# Recognition of a DNA/RNA non-specific endonuclease by a minibinder

The target was a DNA/RNA non-specific endonuclease from Alphaproteobacteria, or possibly one domain of it.

Target sequence: MAPQHERFNQSSRKGLWGELENLVFDQADLKDLKLSVVGGPVFGTEDIEYRDALIPRSFWKMIAYLGKDDRLRCAAFILSQEKLLNDLESLDLDPFRIYQVSLAELARKTELNFDLLSGADIISRPELVTRPVGPESLVDTTKAVTEIRSERDIRL

Starting binder sequence: SSEDKELKEYLKILKTLFPKYRFIVIPDKDYSEEELEEAKKKLKYYYEKNKKEKKIVIVVSNKKLYKELTHIFGDIIFAFVEPLEE

Computed backbone of the complex, before any changes:
Amino acid sequence: MAPQHERFNQSSRKGLWGELENLVFDQADLKDLKLSVVGGPVFGTEDIEYRDALIPRSFWKMIAYLGKDDRLRCAAFILSQEKLLNDLESLDLDPFRIYQVSLAELARKTELNFDLLSGADIISRPELVTRPVGPESLVDTTKAVTEIRSERDIRL
Amino acid sequence: SSEDKELKEYLKILKTLFPKYRFIVIPDKDYSEEELEEAKKKLKYYYEKNKKEKKIVIVVSNKKLYKELTHIFGDIIFAFVEPLEE
Repeated sequence: MAPQHERFNQSSRKGLWGELENLVFDQADLKDLKLSVVGGPVFGTEDIEYRDALIPRSFWKMIAYLGKDDRLRCAAFILSQEKLLNDLESLDLDPFRIYQVSLAELARKTELNFDLLSGADIISRPELVTRPVGPESLVDTTKAVTEIRSERDIRL
Repeated sequence: SSEDKELKEYLKILKTLFPKYRFIVIPDKDYSEEELEEAKKKLKYYYEKNKKEKKIVIVVSNKKLYKELTHIFGDIIFAFVEPLEE
């Protein structure tokens, strides 16, 4: 069993990343519990060149779901692993960062086109949010990119 | 219902988001252990033969299978889509 794999699996960010769609399932306002998840790698054009292979520094995930009002909602996230690549021999600190992002920001990072879903983007359309940030959250909800450190920082 | 209509429209949007991608749809069913291993082997073979030249979206309607596949193939685009009623 690889020690790096164990530390990644034990990271609070790894756990939070894996539970994102479960937070949608846990919302009381979703009678059908129907969702769609799309995700993949983010390859940075300004990132450090890799010698033997292209190793993605970031991954993205977009969760689409229906509320009781039958309106489609999209919540997008980016997981950054840049610190892990720079410190592969030592995991003294949690190297992962999770960001909740607008679809416009996701489109820019991935070079994909999410324009048809812009009306469902809960970051750009805050009237769609049914699960606001928790009371102790320090997240600035006016920003298109916010760092998520726990469940209380997530809007759905 | 109107919620099924919204999900069908979402699936159409997914195909327009990835116009240069090949879609591989894995049907929803109760997979035996043998069927799961066969599906993983076929996907791994296809991935290894095409990883630099083809853009692939794998559409999965079984939540358990989706989580297993994303654990194995972390650098492919996966779409989990709730199964639609007939």

All structures and binding changes described here were predicted by a computational model, and none was observed experimentally.

## Aromatic and aliphatic contacts around target Val37 and Val38

The first variant carried Y66N, in the binder's third helix, where Tyr66 had rested against target Val37. Compared with the starting design, which served as the reference, it was predicted to destabilize the complex greatly. The binder could no longer be placed reliably on the target. Asparagine is much shorter than tyrosine and probably could not cover the valine as the ring had.

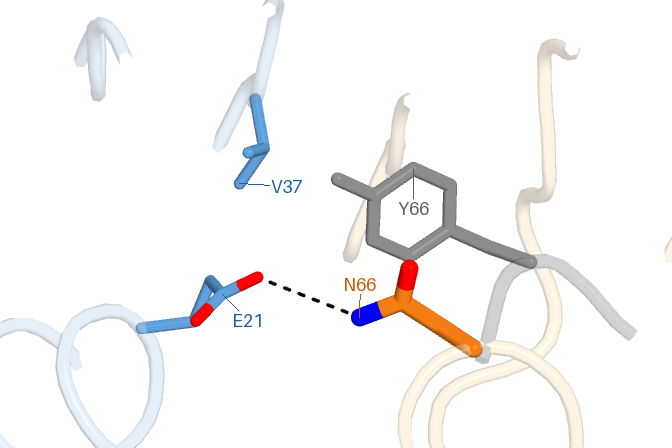
Y66N beside target Glu21 and Val37, with the old side chain in gray, the new one in orange and target residues in blue. Throughout, dashed lines are the polar contacts of just the one model drawn; only those that persist from model to model count as bonds in the text.

L17H and F80Y were introduced together. Binder Leu17, in the first helix, had touched target Phe114, while binder Phe80, in the third strand, had lain against target Leu35 and Val37 and made backbone hydrogen bonds to Ser36 and Val37. Predicted binding was far weaker, with no dependable arrangement of the chains. Both substitutions brought polar groups to nonpolar contacts, and either could have been responsible.

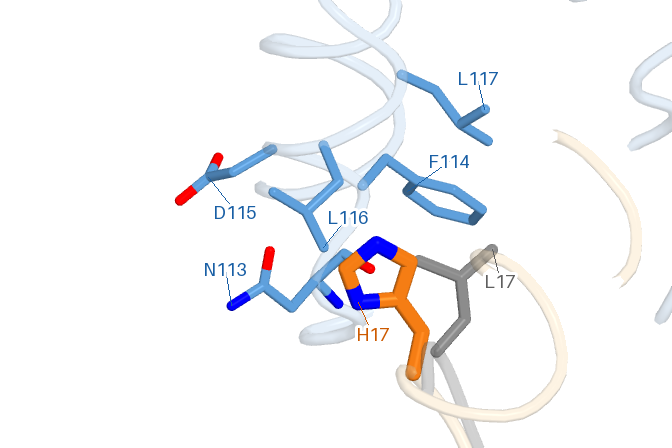
L17H with target residues Asn113 through Leu117.

The next variant combined A79W and F80I in the third strand, where binder Ala79 had touched target Val38 and binder Phe80 had covered target Leu35 and Val37. The result was a large predicted loss, and the binding geometry was unresolved. Tryptophan may have crowded the paired strands, or isoleucine may have been a poor substitute for the flat ring.

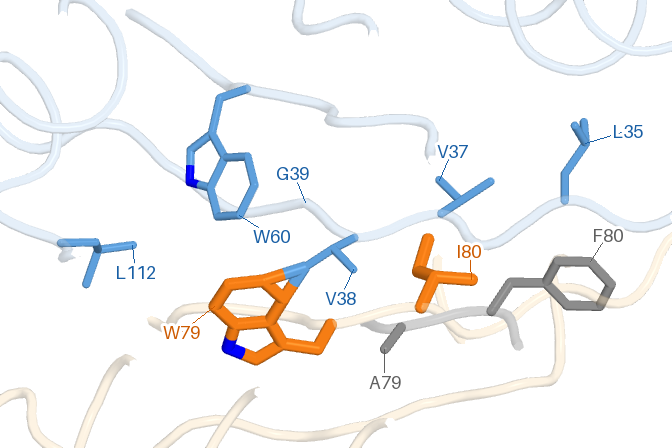
A79W and F80I with target Leu35, Val37, Val38, Trp60 and Leu112.

Y66K placed a lysine where binder Tyr66 had met target Val37. It was predicted to weaken binding severely, and the starting design remained the reference. No new contacts could be assigned with confidence. Although target Glu21 lay nearby, a long, positively charged side chain apparently could not replace the aromatic ring.

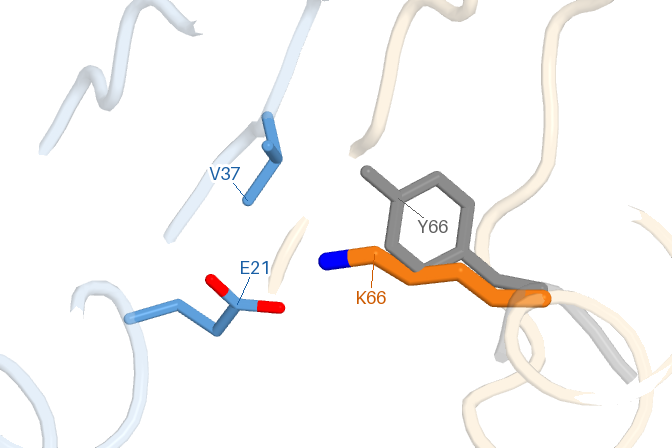
Y66K, with the variant laid onto the earlier design's pose, beside target Glu21 and Val37.

F18S altered a binder loop residue whose ring had nestled among target Val38, Trp60 and Leu112. The substitution was predicted to be deleterious and was dropped. The binder's placement became uncertain, plausibly because a small, polar serine left this hydrophobic cluster uncovered.

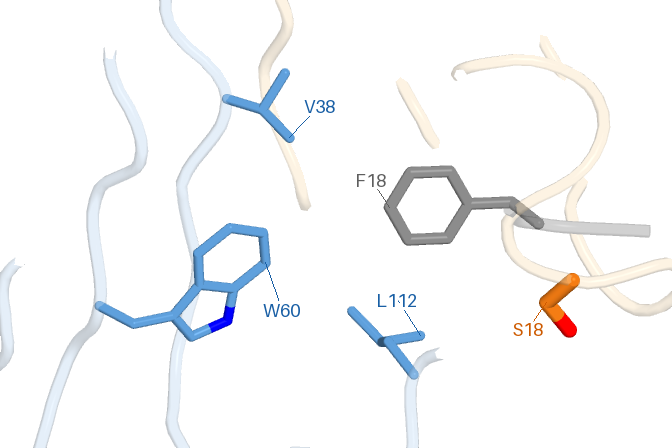
F18S with target Val38, Trp60 and Leu112.

## The loop facing target Pro41

I76F lay in the loop before the binder's third strand, where Ile76 had only grazed target Gly39, Gly40 and Pro41. It was predicted to stabilize the complex, and the variant became the reference. Phenylalanine made the same marginal contacts, so the local packing did not explain the gain.

Elsewhere, binder Glu6 gained packing and a salt bridge with target Lys34, and binder Lys54 reached target Phe43. Binder Tyr10, Ile13 and Phe80 lost contact with target Ala64, Leu117 and Leu35, respectively. The larger residue may have acted indirectly, by adjusting how the binder sat.

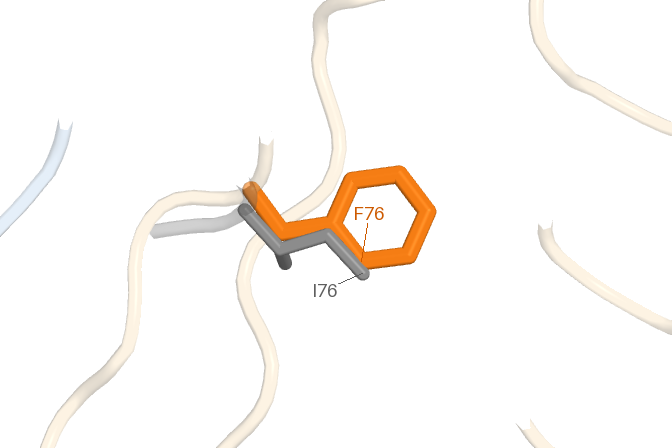
I76F, with no target residue close enough to be drawn.

In the same loop, G74L added a side chain where binder Gly74 had lightly brushed target Pro41 and Phe59. It was predicted to be neutral and was not retained. Leucine also approached target His5 and Pro56, but all its contacts were faint, suggesting that little of its surface was buried.

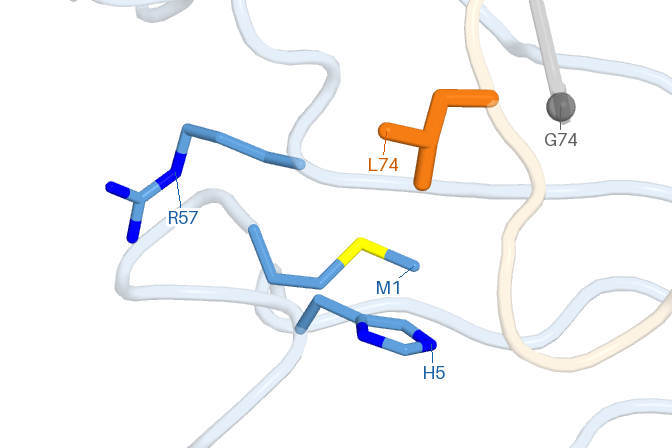
G74L with target Met1, His5 and Arg57.

## The patch around target Phe114

L17I changed the branching of binder Leu17, which in the reference touched target Phe114 and Leu117. Predicted binding was essentially unchanged, and leucine stayed. Isoleucine kept the contact with target Phe114 and exchanged Leu117 for Leu112. The patch seemed to accept either aliphatic shape at this size.

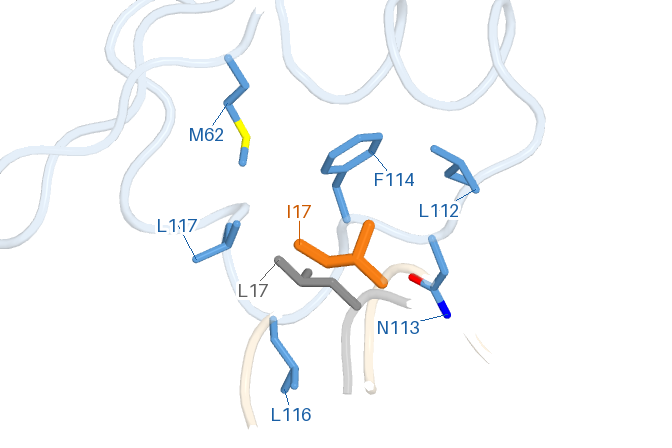
L17I with target Met62, Leu112, Phe114, Leu116 and Leu117.

L17Y put an aromatic ring in place of the same leucine, beside target Phe114 and Leu117. This was predicted to be strongly deleterious, and no trustworthy bound structure emerged. Given the tolerance for isoleucine, the likely difficulty was tyrosine's bulk, its hydroxyl group, or both. An aromatic residue on the target did not necessarily call for an aromatic partner.

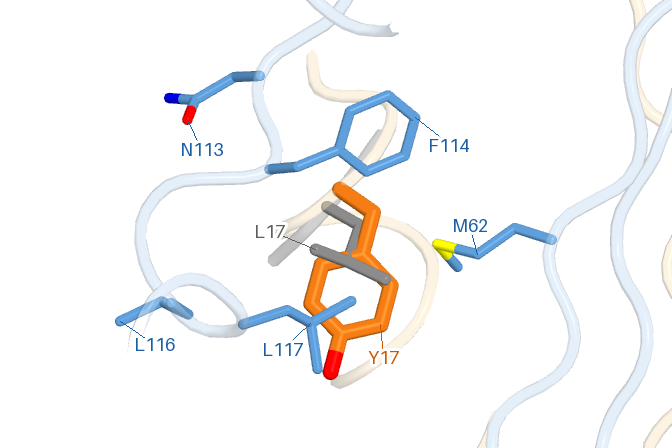
L17Y with target Met62, Phe114, Leu116 and Leu117.

L17T and F18Y changed adjacent binder residues: Leu17 had contacted target Phe114 and Leu117, and Phe18 had contacted target Val38, Trp60 and Leu112. Together they gave a large predicted loss and left the docking undefined. Each added a hydroxyl to a hydrophobic surface, where shedding water is costly without a hydrogen-bond partner. That was a plausible cause, although their separate effects were unknown.

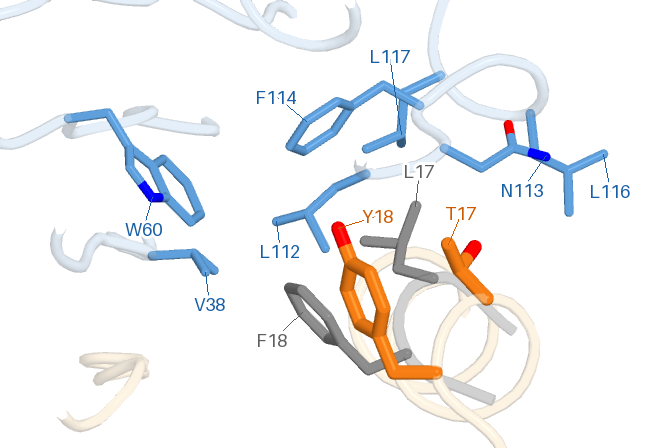
L17T and F18Y with target Val38, Trp60, Leu112, Phe114 and Leu117.

## The third strand and its flanking loops

Near the binder's C terminus, L84R replaced a loop leucine that had leaned against target Lys34. The substitution was predicted to have little effect and was not carried forward. Arginine maintained the contact while bringing like charges close together. Flexible side chains near a chain end may have left room for water to screen the repulsion.

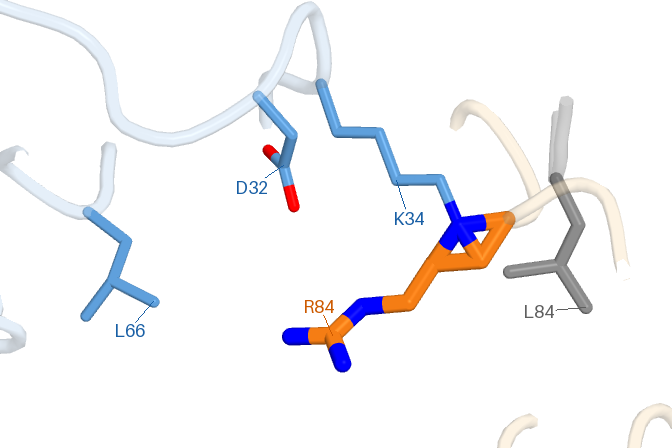
L84R with target Asp32, Lys34 and Leu66.

I77H and A79I were made together in the third strand. Binder Ile77 had touched target Trp60, whereas binder Ala79, in this reference, scarcely reached target Val37 and Val38. The pair was predicted to strengthen binding and joined I76F in a new reference.

Binder His77 contacted target Gly40 and Pro41 as well as Trp60, and binder Ile79 settled against target Val38. Among more distant changes, binder Ser2 gained a hydrogen bond to target Asp70, and binder Glu6 lost its salt bridge to target Lys34. Fuller packing along the strand was a reasonable explanation, but neither substitution could be credited alone.

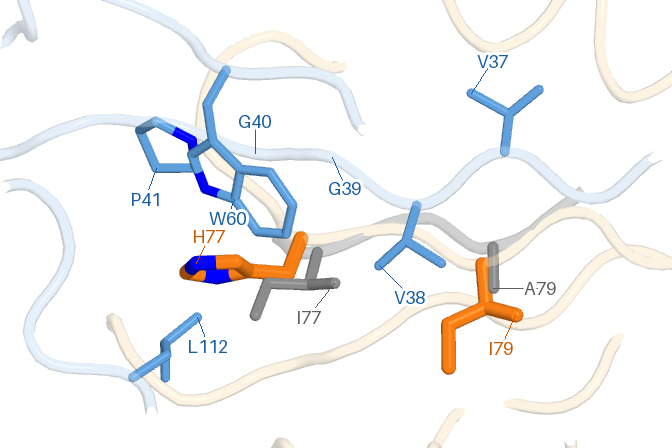
I77H and A79I with target Val38, Gly40, Pro41 and Trp60.

D75N converted a carboxylate to an amide in the preceding loop, where binder Asp75 had made only glancing contact with target Pro41, Phe43, Leu54 and Pro56. Predicted binding was much stronger, and this variant became the reference.

Binder Asn75 fitted against target Phe43 and Pro56 and hydrogen-bonded to the backbone of target Leu54. Binder Lys51 also gained contact with target Asp52. Asparagine is nearly the same size as aspartate, but it is neutral and can donate a hydrogen bond. It probably entered this largely nonpolar site at a lower desolvation cost while satisfying a backbone group.

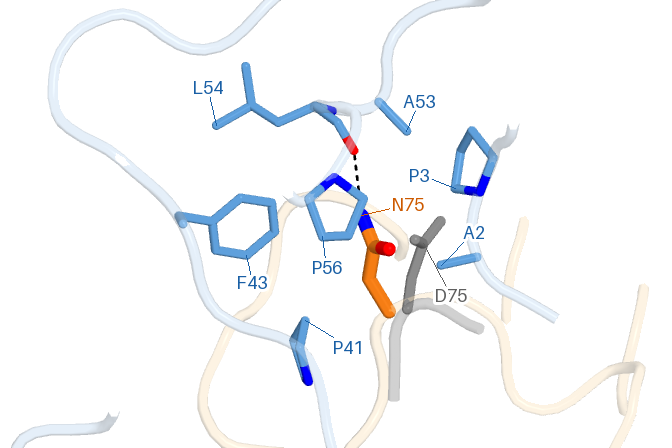
D75N with target Pro41, Phe43, Leu54 and Pro56.

## The helices on either side of the strand

E6W introduced a large ring into the first helix, where binder Glu6 had just skimmed target Leu66, Asp70 and Leu72. It was predicted to be neutral, leaving the reference unchanged. Tryptophan hydrogen-bonded to target Asp32 and spread across Lys34, Ala64, Tyr65, Leu66 and Leu72. Other contacts formed too, but binder Ser2 lost its bond to target Asp70, and binder Glu3 and Leu7 parted from target Leu66. The new interactions may simply have compensated for those displaced.

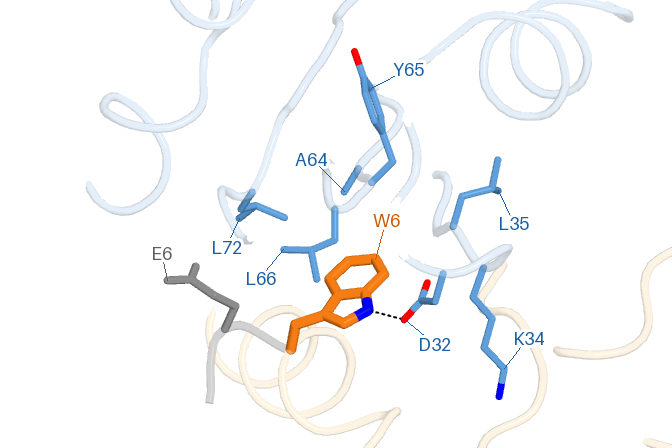
E6W with target Asp32, Lys34, Ala64, Tyr65, Leu66 and Leu72.

Y66L replaced the third-helix tyrosine, which in this reference both touched target Val37 and hydrogen-bonded to target Glu21. Leucine was predicted to destabilize the complex greatly, and the binder had no well-defined position. Together with the asparagine and lysine variants, this suggested that polarity, positive charge and hydrophobicity were each insufficient here. Tyrosine offered both a broad ring and a hydroxyl at its far end.

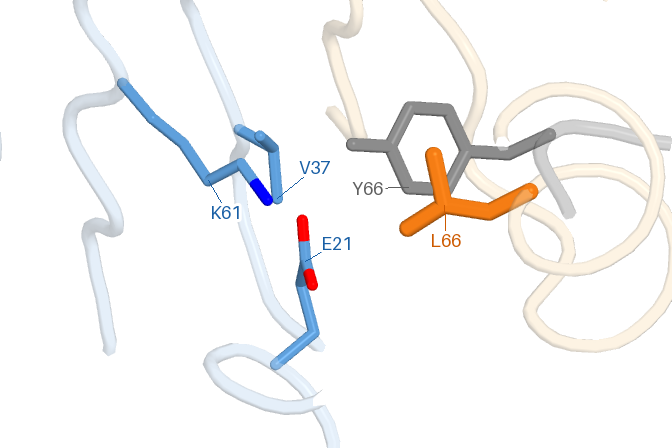
Y66L with target Glu21, Val37 and Lys61.

Y10K and E82K placed lysines in the first helix and the terminal loop. Binder Tyr10 had hydrogen-bonded to target Ser36 and lain against Ala64, Leu72 and Leu117, while binder Glu82 had bonded to the backbone of target Leu35. The combination was predicted to weaken binding sharply.

Binder Lys10 kept a bond to target Ser36 but lost the ring's packing, and binder Lys82 hardly reached target Leu35. The binder shifted, losing contacts with target Leu66 and Asp70 and gaining others at Leu116 and Leu117. Loss of the ring was a plausible contributor, though its effect was not isolated.

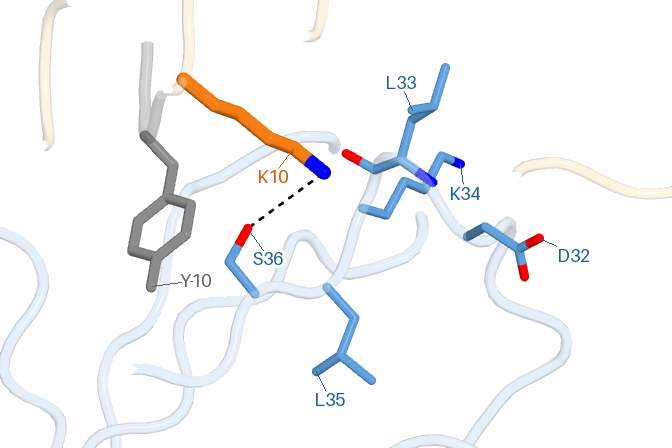
Y10K, with the old binder laid onto the new pose, beside target residues Asp32 through Ser36.

## Strand contacts at target Gly39 and Gly40

H77M exchanged the binder histidine that touched target Gly40, Pro41 and Trp60 for a flexible thioether side chain. The outcome was a predicted loss, so histidine was kept. Methionine reached the same target residues, but binder Phe18 lost contact with target Trp60. The flat imidazole may have fitted this surface better or helped preserve the neighboring aromatic contact.

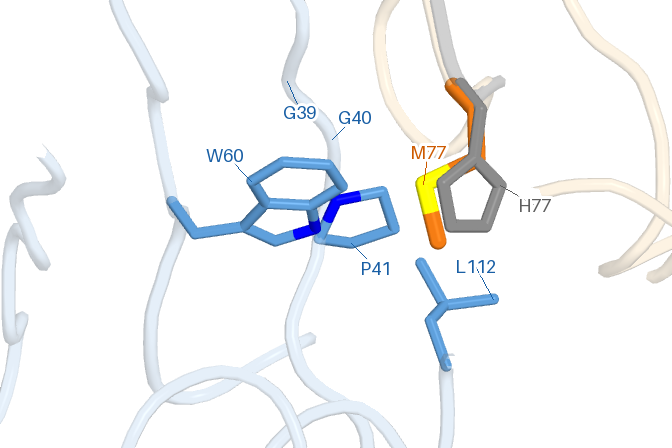
H77M with target Gly40, Pro41, Trp60 and Leu112.

F78L altered binder Phe78, which had extended over target Val37, Val38 and Gly39 and shared a backbone hydrogen bond with that glycine. Predicted binding was weaker, and the reference stood. Leucine preserved the backbone bond but lost the packing. Binder Asn75 also lost its interactions with target Leu54 and Pro56, and binder Lys51 its bond to the backbone of target Arg51. The ring probably helped seat both the strand and the nearby loops.

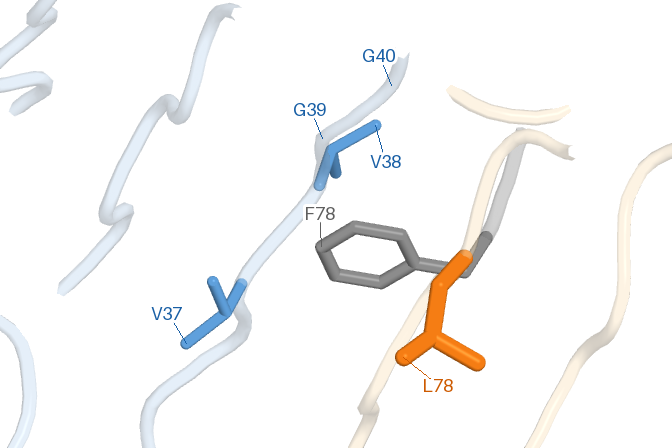
F78L with target Val37, Val38, Gly39 and Gly40.

## The assembled interface

The best design carried D75N, I76F, I77H and A79I. Its predicted binding was far stronger than that of the starting design, and its interface was modelled with confidence.

Final binder sequence: SSEDKELKEYLKILKTLFPKYRFIVIPDKDYSEEELEEAKKKLKYYYEKNKKEKKIVIVVSNKKLYKELTHIFGNFHFIFVEPLEE

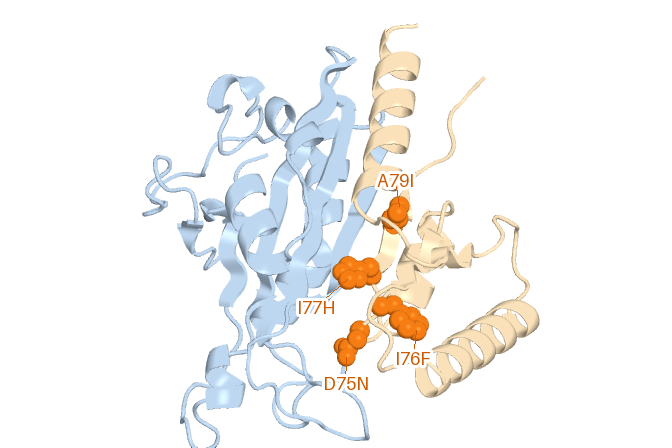
The whole final complex, with the target in pale blue, the binder in pale orange and the side chains that differ from the start as orange spheres.

The predictions favored a binder strand paired with target Val37 and Gly39 through the backbones of binder Phe80 and Phe78, with a ring at position 78 adding packing that leucine could not. His77 and Ile79 were favored as a pair, and histidine was preferred to methionine. In the preceding binder loop, a neutral amide at 75 suited the site formed by target Phe43, Leu54 and Pro56, while phenylalanine at 76 was favored without a clear direct contact.

Around this strand, the predictions favored binder Tyr66 against target Glu21 and Val37, binder Phe18 among target Val38, Trp60 and Leu112, and leucine or isoleucine at binder position 17 against target Phe114. Keeping binder Tyr10 and Phe80 also appeared prudent, although that evidence came from paired substitutions.

The predictions argued against removing the rings at binder positions 18, 66 and 78, placing tyrosine at 17, or keeping a negative charge at 75. Paired substitutions that added polar groups to the hydrophobic contacts were also disfavored, and larger side chains at binder positions 6, 74 and 84 brought no predicted gain.